# A nanobody against RecO

The target is the DNA repair protein RecO from the Microgenomates group.

Target sequence: MTSYTDQGVVIKRSNFGEADRIITLFTQNHGKVTVIARGVRKPTSKRAGSIELFNLIKASFIKGRGELDTLGEVQSLETFSTWRKHLGRVNIAYQLVEIIDKITPDHQPHPKVFAMLLKFLSEIGNLKIDWELEIGNWKLQILQDLGYWPEDKIFVKDIDQFIENLINRPLHSPKLLHKIRH

Starting nanobody, numbered sequentially along the chain: QVQLVESGGGSVQAGGSLRLSCVASGDVDNTYTYGWFRQAPGKEREGVAALISVLGKTYYADSVKGRFTVSLDNAKNTVYLQMNSLKPEDTALYYCAASQLVLKDGLRPGDYAYWGQGTQVTVSA

Here is the predicted structure of the unmutated complex.
């Protein structure tokens, strides 16, 4: 049985069957990985709270025979609790992880982007209420580190529109924020 | 591979101050966790302070809270330990340590992969 351990941020999850979840982690050293978390929806599960969206976790990963590896032991390292009850700030976290999910290839390590994601998630609670310019700059930094925009050029476009054109599909989370704000 | 070199140790009278420095070189980046540890003669190595730099979180042993401050200069990859109101009980060999991992409690020596050789701090009565 082959396994490995890494730290990662839970960037996507969905229910699978009656008791399981499929989760996507953006990991420090193994890139974006999608795994099955077995039994985490059972009432007796001790892991369910550790694999909530946006959590930074340390986890083991067990190579499967099929397409998906299995999530093993999990330790919650950081839950970013300072902003989770503020809908607008939670939406910022959704926007960041949606970009990471849609623009990064599976299994390709991006340690600098991983560090940026952690830094940005830790700072969401400190954003001033007129945060649109600042979160736009965060998105631009992610693009620059991934090689989609030169670091020495001024960016004067709509950042969300640019990303949608780059991935050739819509971003859901920015449009939801507009609805919340009226 | 990461190398850590401490400096700034010395002798000081009780109530004085010292600032320790730890220069990190090699394959370092801004995700590293840094810790300061100390070992007095006849005692086990103990955690003093830790900085989880990517999250902006610091941890301190109860015996040094309010007197010691850990900080990082990212541009120089240098970790500092500012030690104020020093007591004879602070006399020890002080070590800098680093881990590539985010640590839940940064005061446990077993969680660190890289260590410096230490710098002596002596506080006289």

All structures and outcomes here come from computer prediction, and none has been checked by experiment.

## CDR2 beside the target's F80

Trial 1 makes the change L55H, which is inferior by the score to the starting design, our initial reference. The binder's L55, in CDR2, lies against the target's strand residue E78 and loop residue F80. With histidine there, the model cannot place the binder reliably, so there are no new contacts to read. A polar ring may be a poorer partner for F80 than leucine's hydrocarbon.

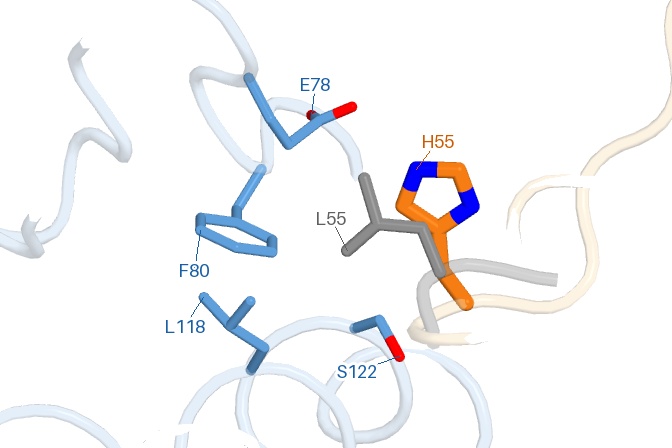
L55H laid onto the earlier design's pose near the target's E78, F80, L118 and S122, with the old side chain gray, the new one orange and target residues blue. Only one of the repeated predictions is pictured each time, with dashes for its possible hydrogen bonds; the text counts only contacts that most of the models share.

Trial 2 tries L55F and is predicted to diminish binding. Phenylalanine keeps the position hydrophobic, yet leucine's contacts with the target's E78 and F80 again give way to an uncertain placement. Hydrophobicity alone is apparently not enough in this background, and the reference stands.

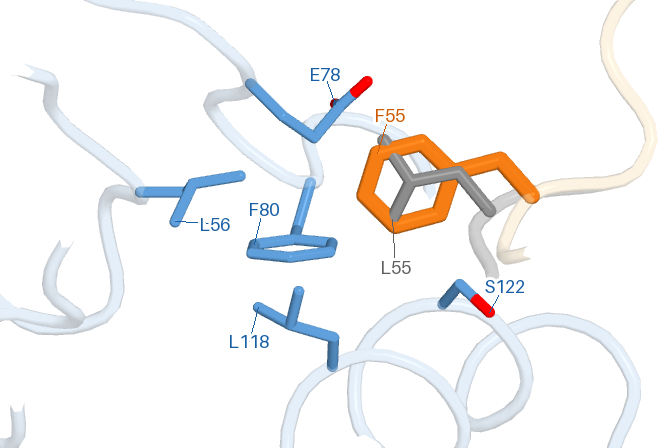
L55F beside the target's L56, E78, F80, L118 and S122.

## CDR3 at the target's Q7 and Q28

Trial 3 combines L101G and D111E, both in CDR3, and the pair is far superior by the score. The binder's L101 rests on the target's strand residue Q7, whereas glycine only grazes Q7 and the loop residue Q28. Next door, the binder's Q100 gives up its backbone hydrogen bond to Q28, packs against that residue instead, and gains a hydrogen bond to the target's N29. Binder position 111 has no consistent target contact as either aspartate or glutamate.

Glycine may let the loop settle differently, but the changes arrive together and neither can take the credit alone. Both are carried forward in the new reference.

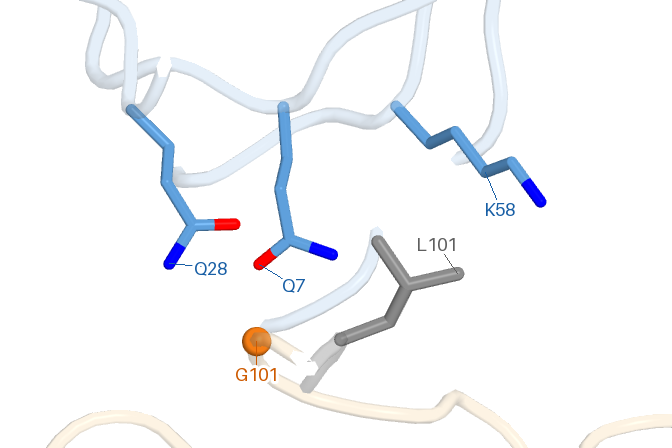
L101G with the target's Q7, Q28 and K58.

In trial 4, G101D proves inferior by the score. Aspartate restores packing against the target's Q7, and the neighbors rearrange. In CDR1, the binder's Y32 gains contact with the target's Q28, F114 and A115, while T31 loses its hydrogen bond to Q28 and its packing on A115. The binder's Q100 also stops packing on Q28. One possible cost is partly burying a carboxylate without a salt bridge to compensate. Glycine stays.

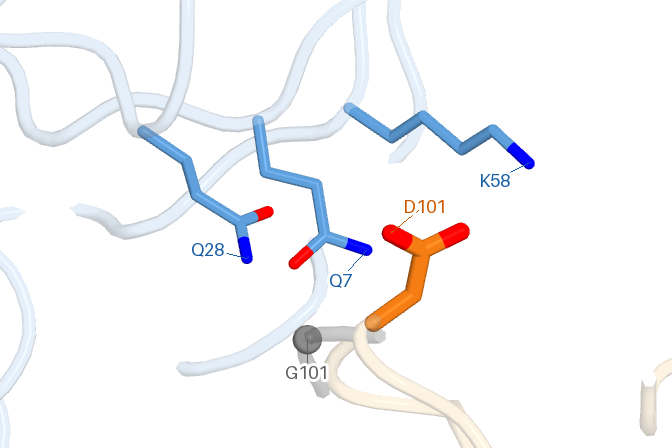
G101D with the target's Q7, Q28 and K58.

## CDR2 and CDR3 along the target's strands

Trial 5 introduces K57F, and predicted binding is greatly diminished. The binder's K57, in CDR2, forms a salt bridge with the target's E78. Phenylalanine has no charge to offer that carboxylate, and the variant has no dependable binding pose. The likely reading is that the charge pair helps hold CDR2 in place, and lysine is retained.

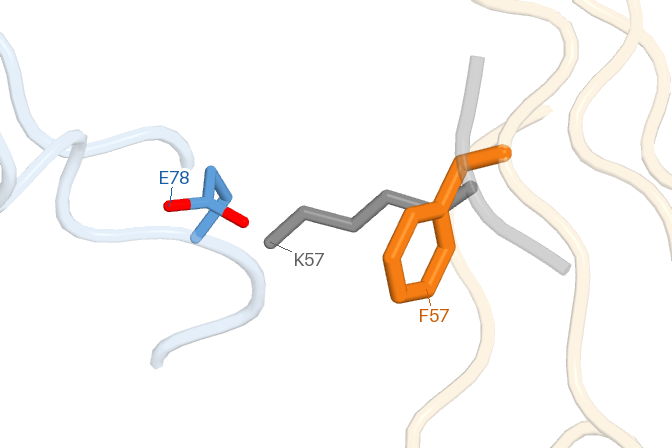
K57F laid onto the earlier design's pose, facing the target's E78.

Trial 6, V102T, is also far inferior by the score. The binder's V102, in CDR3, makes a backbone hydrogen bond to the target's Q7 and packs against two strand leucines, L56 and L77. Threonine has almost the same shape, with a hydroxyl replacing one methyl, yet the model no longer settles on a complex. Moving a hydroxyl from water into a pair of leucines is costly, which probably accounts for the loss.

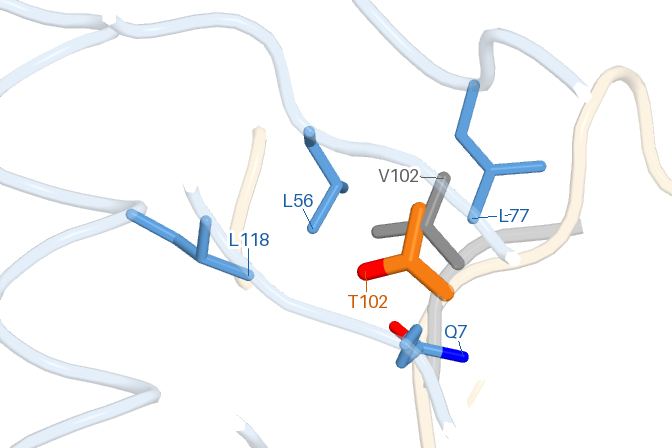
V102T among the target's Q7, L56, L77 and L118.

Trial 7 returns to L55F, now with G101 and E111 present, and the result is about level by the score. In this reference, the binder's L55 touches the target's E78, F80 and the helix residue L118. Phenylalanine keeps all of these and extends to S122 on the same helix, but the extra reach brings no clear benefit, so leucine remains.

The same change was unfavorable in trial 2. Perhaps the altered CDR3 steadies the complex enough to accommodate the ring; either way, a change has to be judged in its own background.

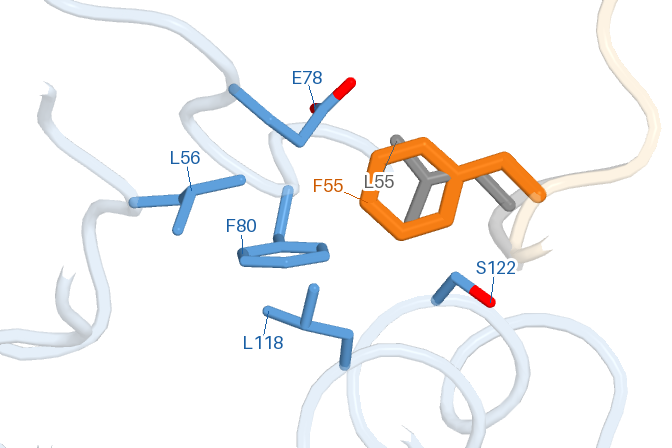
L55F beside the target's L56, E78, F80, L118 and S122.

## CDR3 against the target's glutamines

Trial 8 makes the change G101Y, which is predicted to boost binding. Where glycine hardly reaches the target's Q7 and Q28, tyrosine packs against both. The binder's Y32 gains contacts with the target's helix at F114, A115 and L118. Meanwhile the binder's T31 loses its hydrogen bond to Q28 and its contact with A115, and Q100 no longer packs on Q28.

Much of this rearrangement also accompanies aspartate in trial 4, so the difference more plausibly comes from the side chain itself. A broad, uncharged ring can lie against both glutamines, whereas leucine and aspartate pack only on Q7. Y101 joins E111 in the new reference.

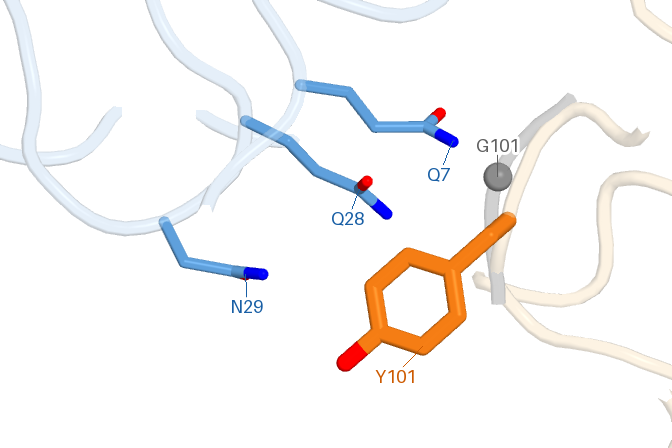
G101Y with the target's Q7, Q28 and N29.

## The target's E78 and the neighboring leucines

With K57I, trial 9 is far inferior by the score. The binder's lysine both lies along the target's E78 and forms the salt bridge with it. Isoleucine, shorter and uncharged, only brushes that glutamate. Since aromatic and aliphatic replacements both fare badly, the long reach and positive charge appear to be what matter.

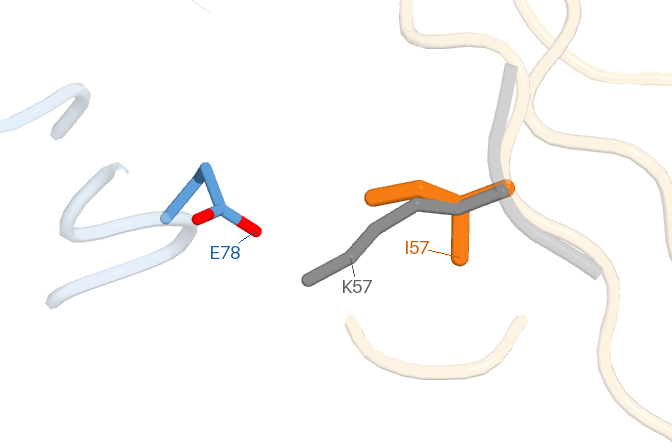
K57I opposite the target's E78.

Trial 10 pairs Y101R with V102M and is predicted to diminish binding sharply. In the reference, the binder's Y101 covers the target's Q7 and Q28, while V102 bonds to Q7 through its backbone and sits against L56 and L77. The variant cannot be positioned with confidence. Arginine trades a flat ring for a flexible, charged chain, and methionine is longer and more mobile than valine. Either could be responsible, and neither is kept.

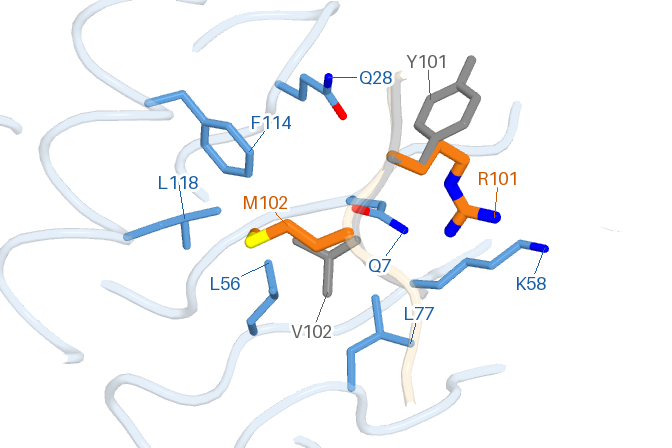
Y101R and V102M laid onto the earlier design's pose, with the target's Q7, Q28, L56, K58, L77, F114 and L118.

## CDR2 between the target's strand and helix

In trial 11, L55R comes out far inferior by the score. One might expect arginine to pair with the target's E78, but the binder's L55 also lies against F80 and L118, and no reliable pose emerges without it. A charged group probably suits those nonpolar neighbors poorly, and E78 already has the binder's K57 as a partner.

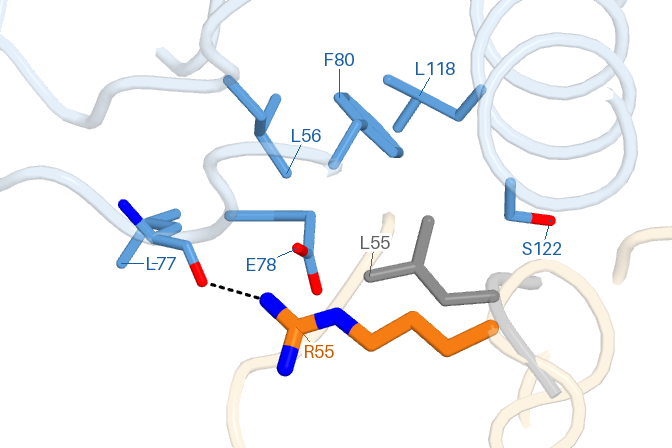
L55R among the target's L56, L77, E78, F80, L118 and S122.

Trial 12 changes both CDR2 positions, L55A and K57H, and greatly diminishes predicted binding. Alanine removes most of the side chain that meets the target's E78, F80 and L118. Histidine, shorter than lysine and mostly neutral, is unlikely to maintain the salt bridge to E78. The binder's placement becomes uncertain, and the loss cannot be divided between the two changes.

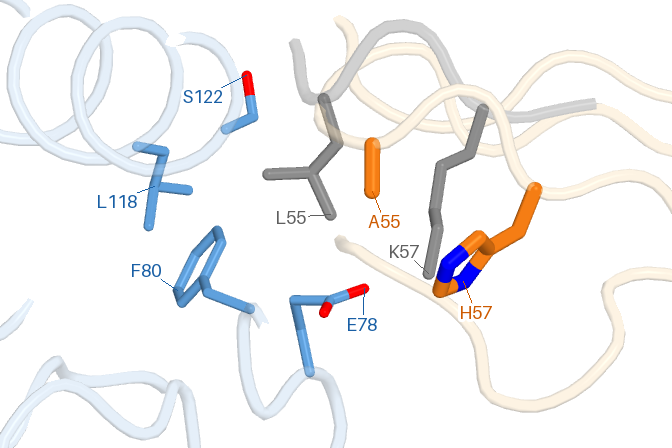
L55A and K57H with the target's E78, F80, L118 and S122.

Trial 13 tests V54Y, which is far inferior by the score. The binder's V54, also in CDR2, sits against the target's helix at A115 and L118. Tyrosine leaves the model without a trustworthy complex. A small residue such as A115 allows a close approach, so the likely trouble is too little room for a large ring. The reference is unchanged.

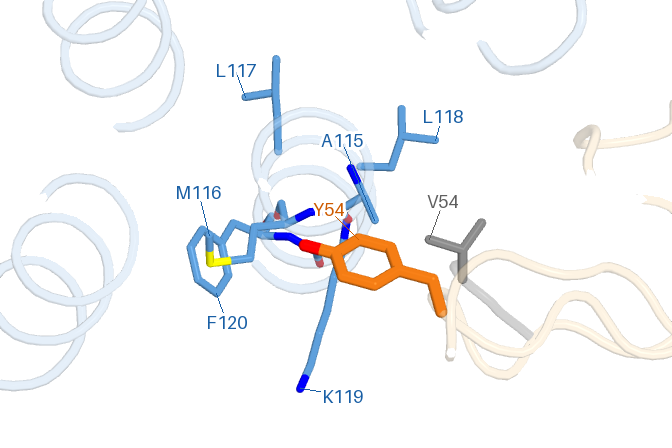
V54Y laid onto the earlier design's pose, beside the target's A115, M116, L117, L118, K119 and F120.

## CDR3 and CDR1 on the target's nonpolar surfaces

Trial 14 repeats V102T, this time next to Y101, and is predicted to diminish binding severely. Valine's backbone hydrogen bond to the target's Q7 and its packing on L56 and L77 again give way to an unreliable pose. Seeing this in two backgrounds strengthens the inference that these leucines need a nonpolar surface against them.

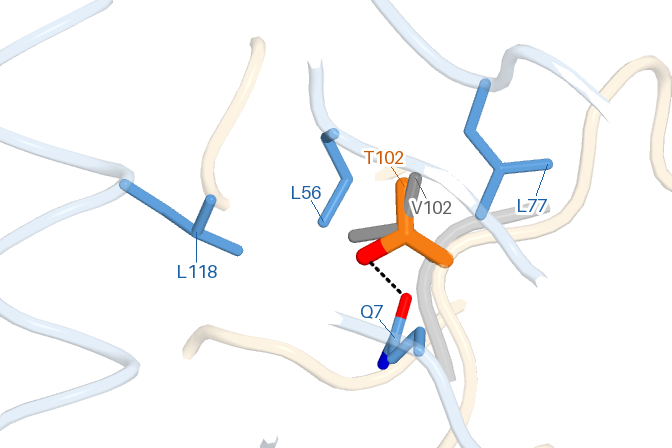
V102T among the target's Q7, L56, L77 and L118.

Trial 15 brings Y32L in CDR1, and it is superior by the score. The binder's Y32 packs against the target's Q28, F114, A115 and L118, whereas leucine touches the same residues only lightly. At the same time, the binder's V54 gains a contact with K119 on the target's helix.

Lighter contact does not by itself explain a gain. The smaller side chain may relieve crowding and let CDR2 sit more comfortably on the helix. L32 is carried forward with Y101 and E111 as the reference.

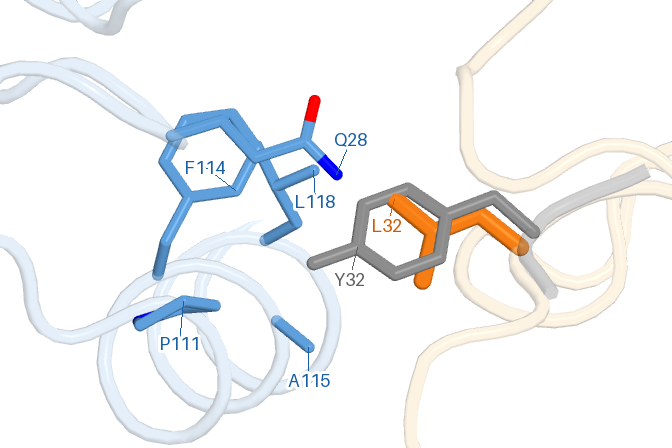
Y32L with the target's Q28, P111, F114, A115 and L118.

Trial 16, V102Y, is inferior by the score. Tyrosine preserves the backbone hydrogen bond to the target's Q7 and the packing on L56 and L77, and it adds both packing and a hydrogen bond with E78. The binder's N30 also gains contact with the target's P111, and its Q100 gains a hydrogen bond to the target's N29.

CDR2, however, loses ground: the binder's V54 leaves A115 and K119, and L55 leaves E78. The ring seems to satisfy the leucines but win its new contacts at CDR2's expense, so valine stays.

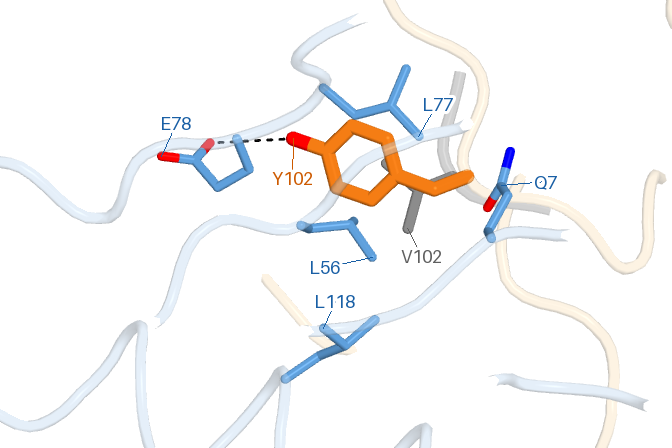
V102Y among the target's Q7, L56, L77, E78 and L118.

## The whole interface

The best design is the one from trial 15, which differs from the start by Y32L, L101Y and D111E. It is far superior to the starting design by the score, and its interface is predicted with confidence.

Final sequence: QVQLVESGGGSVQAGGSLRLSCVASGDVDNTLTYGWFRQAPGKEREGVAALISVLGKTYYADSVKGRFTVSLDNAKNTVYLQMNSLKPEDTALYYCAASQYVLKDGLRPGEYAYWGQGTQVTVSA

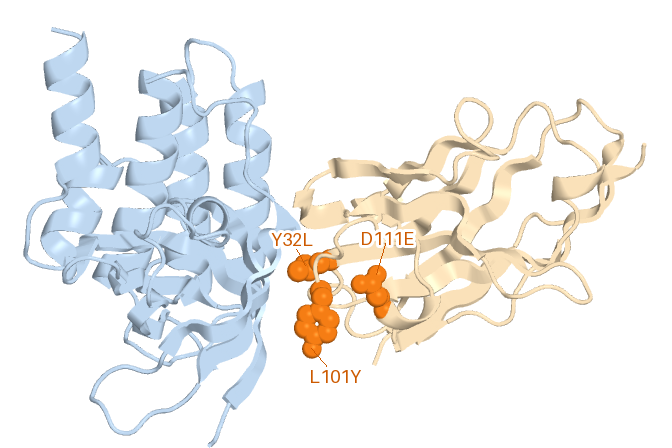
The final complex, with the target pale blue, the binder pale orange and the side chains that differ from the start as orange spheres.

The predictions favor a binder whose CDR2 spans the target's helix and strand. That means a compact nonpolar residue at binder position 54 against A115, L118 and K119, a leucine at 55 against E78, F80 and L118, and a lysine at 57 for the salt bridge with E78. Phenylalanine at 55 is tolerated in one background but offers no gain.

In CDR3, they favor tyrosine at 101 across the target's Q7 and Q28, and valine at 102 against L56 and L77. Hydrogen bonds involving backbone atoms link the binder's Q100, V102 and K104 to the target's Q28, Q7 and S76, respectively. In CDR1, leucine at 32 is preferred to tyrosine, while the contribution of the binder's E111 remains unknown.

The predictions argue against losing the positive charge at binder position 57, putting histidine or arginine at 55, and placing aspartate at 101 or threonine at 102. They also disfavor tyrosine at 54 or 102, where a close fit appears to matter more than added bulk.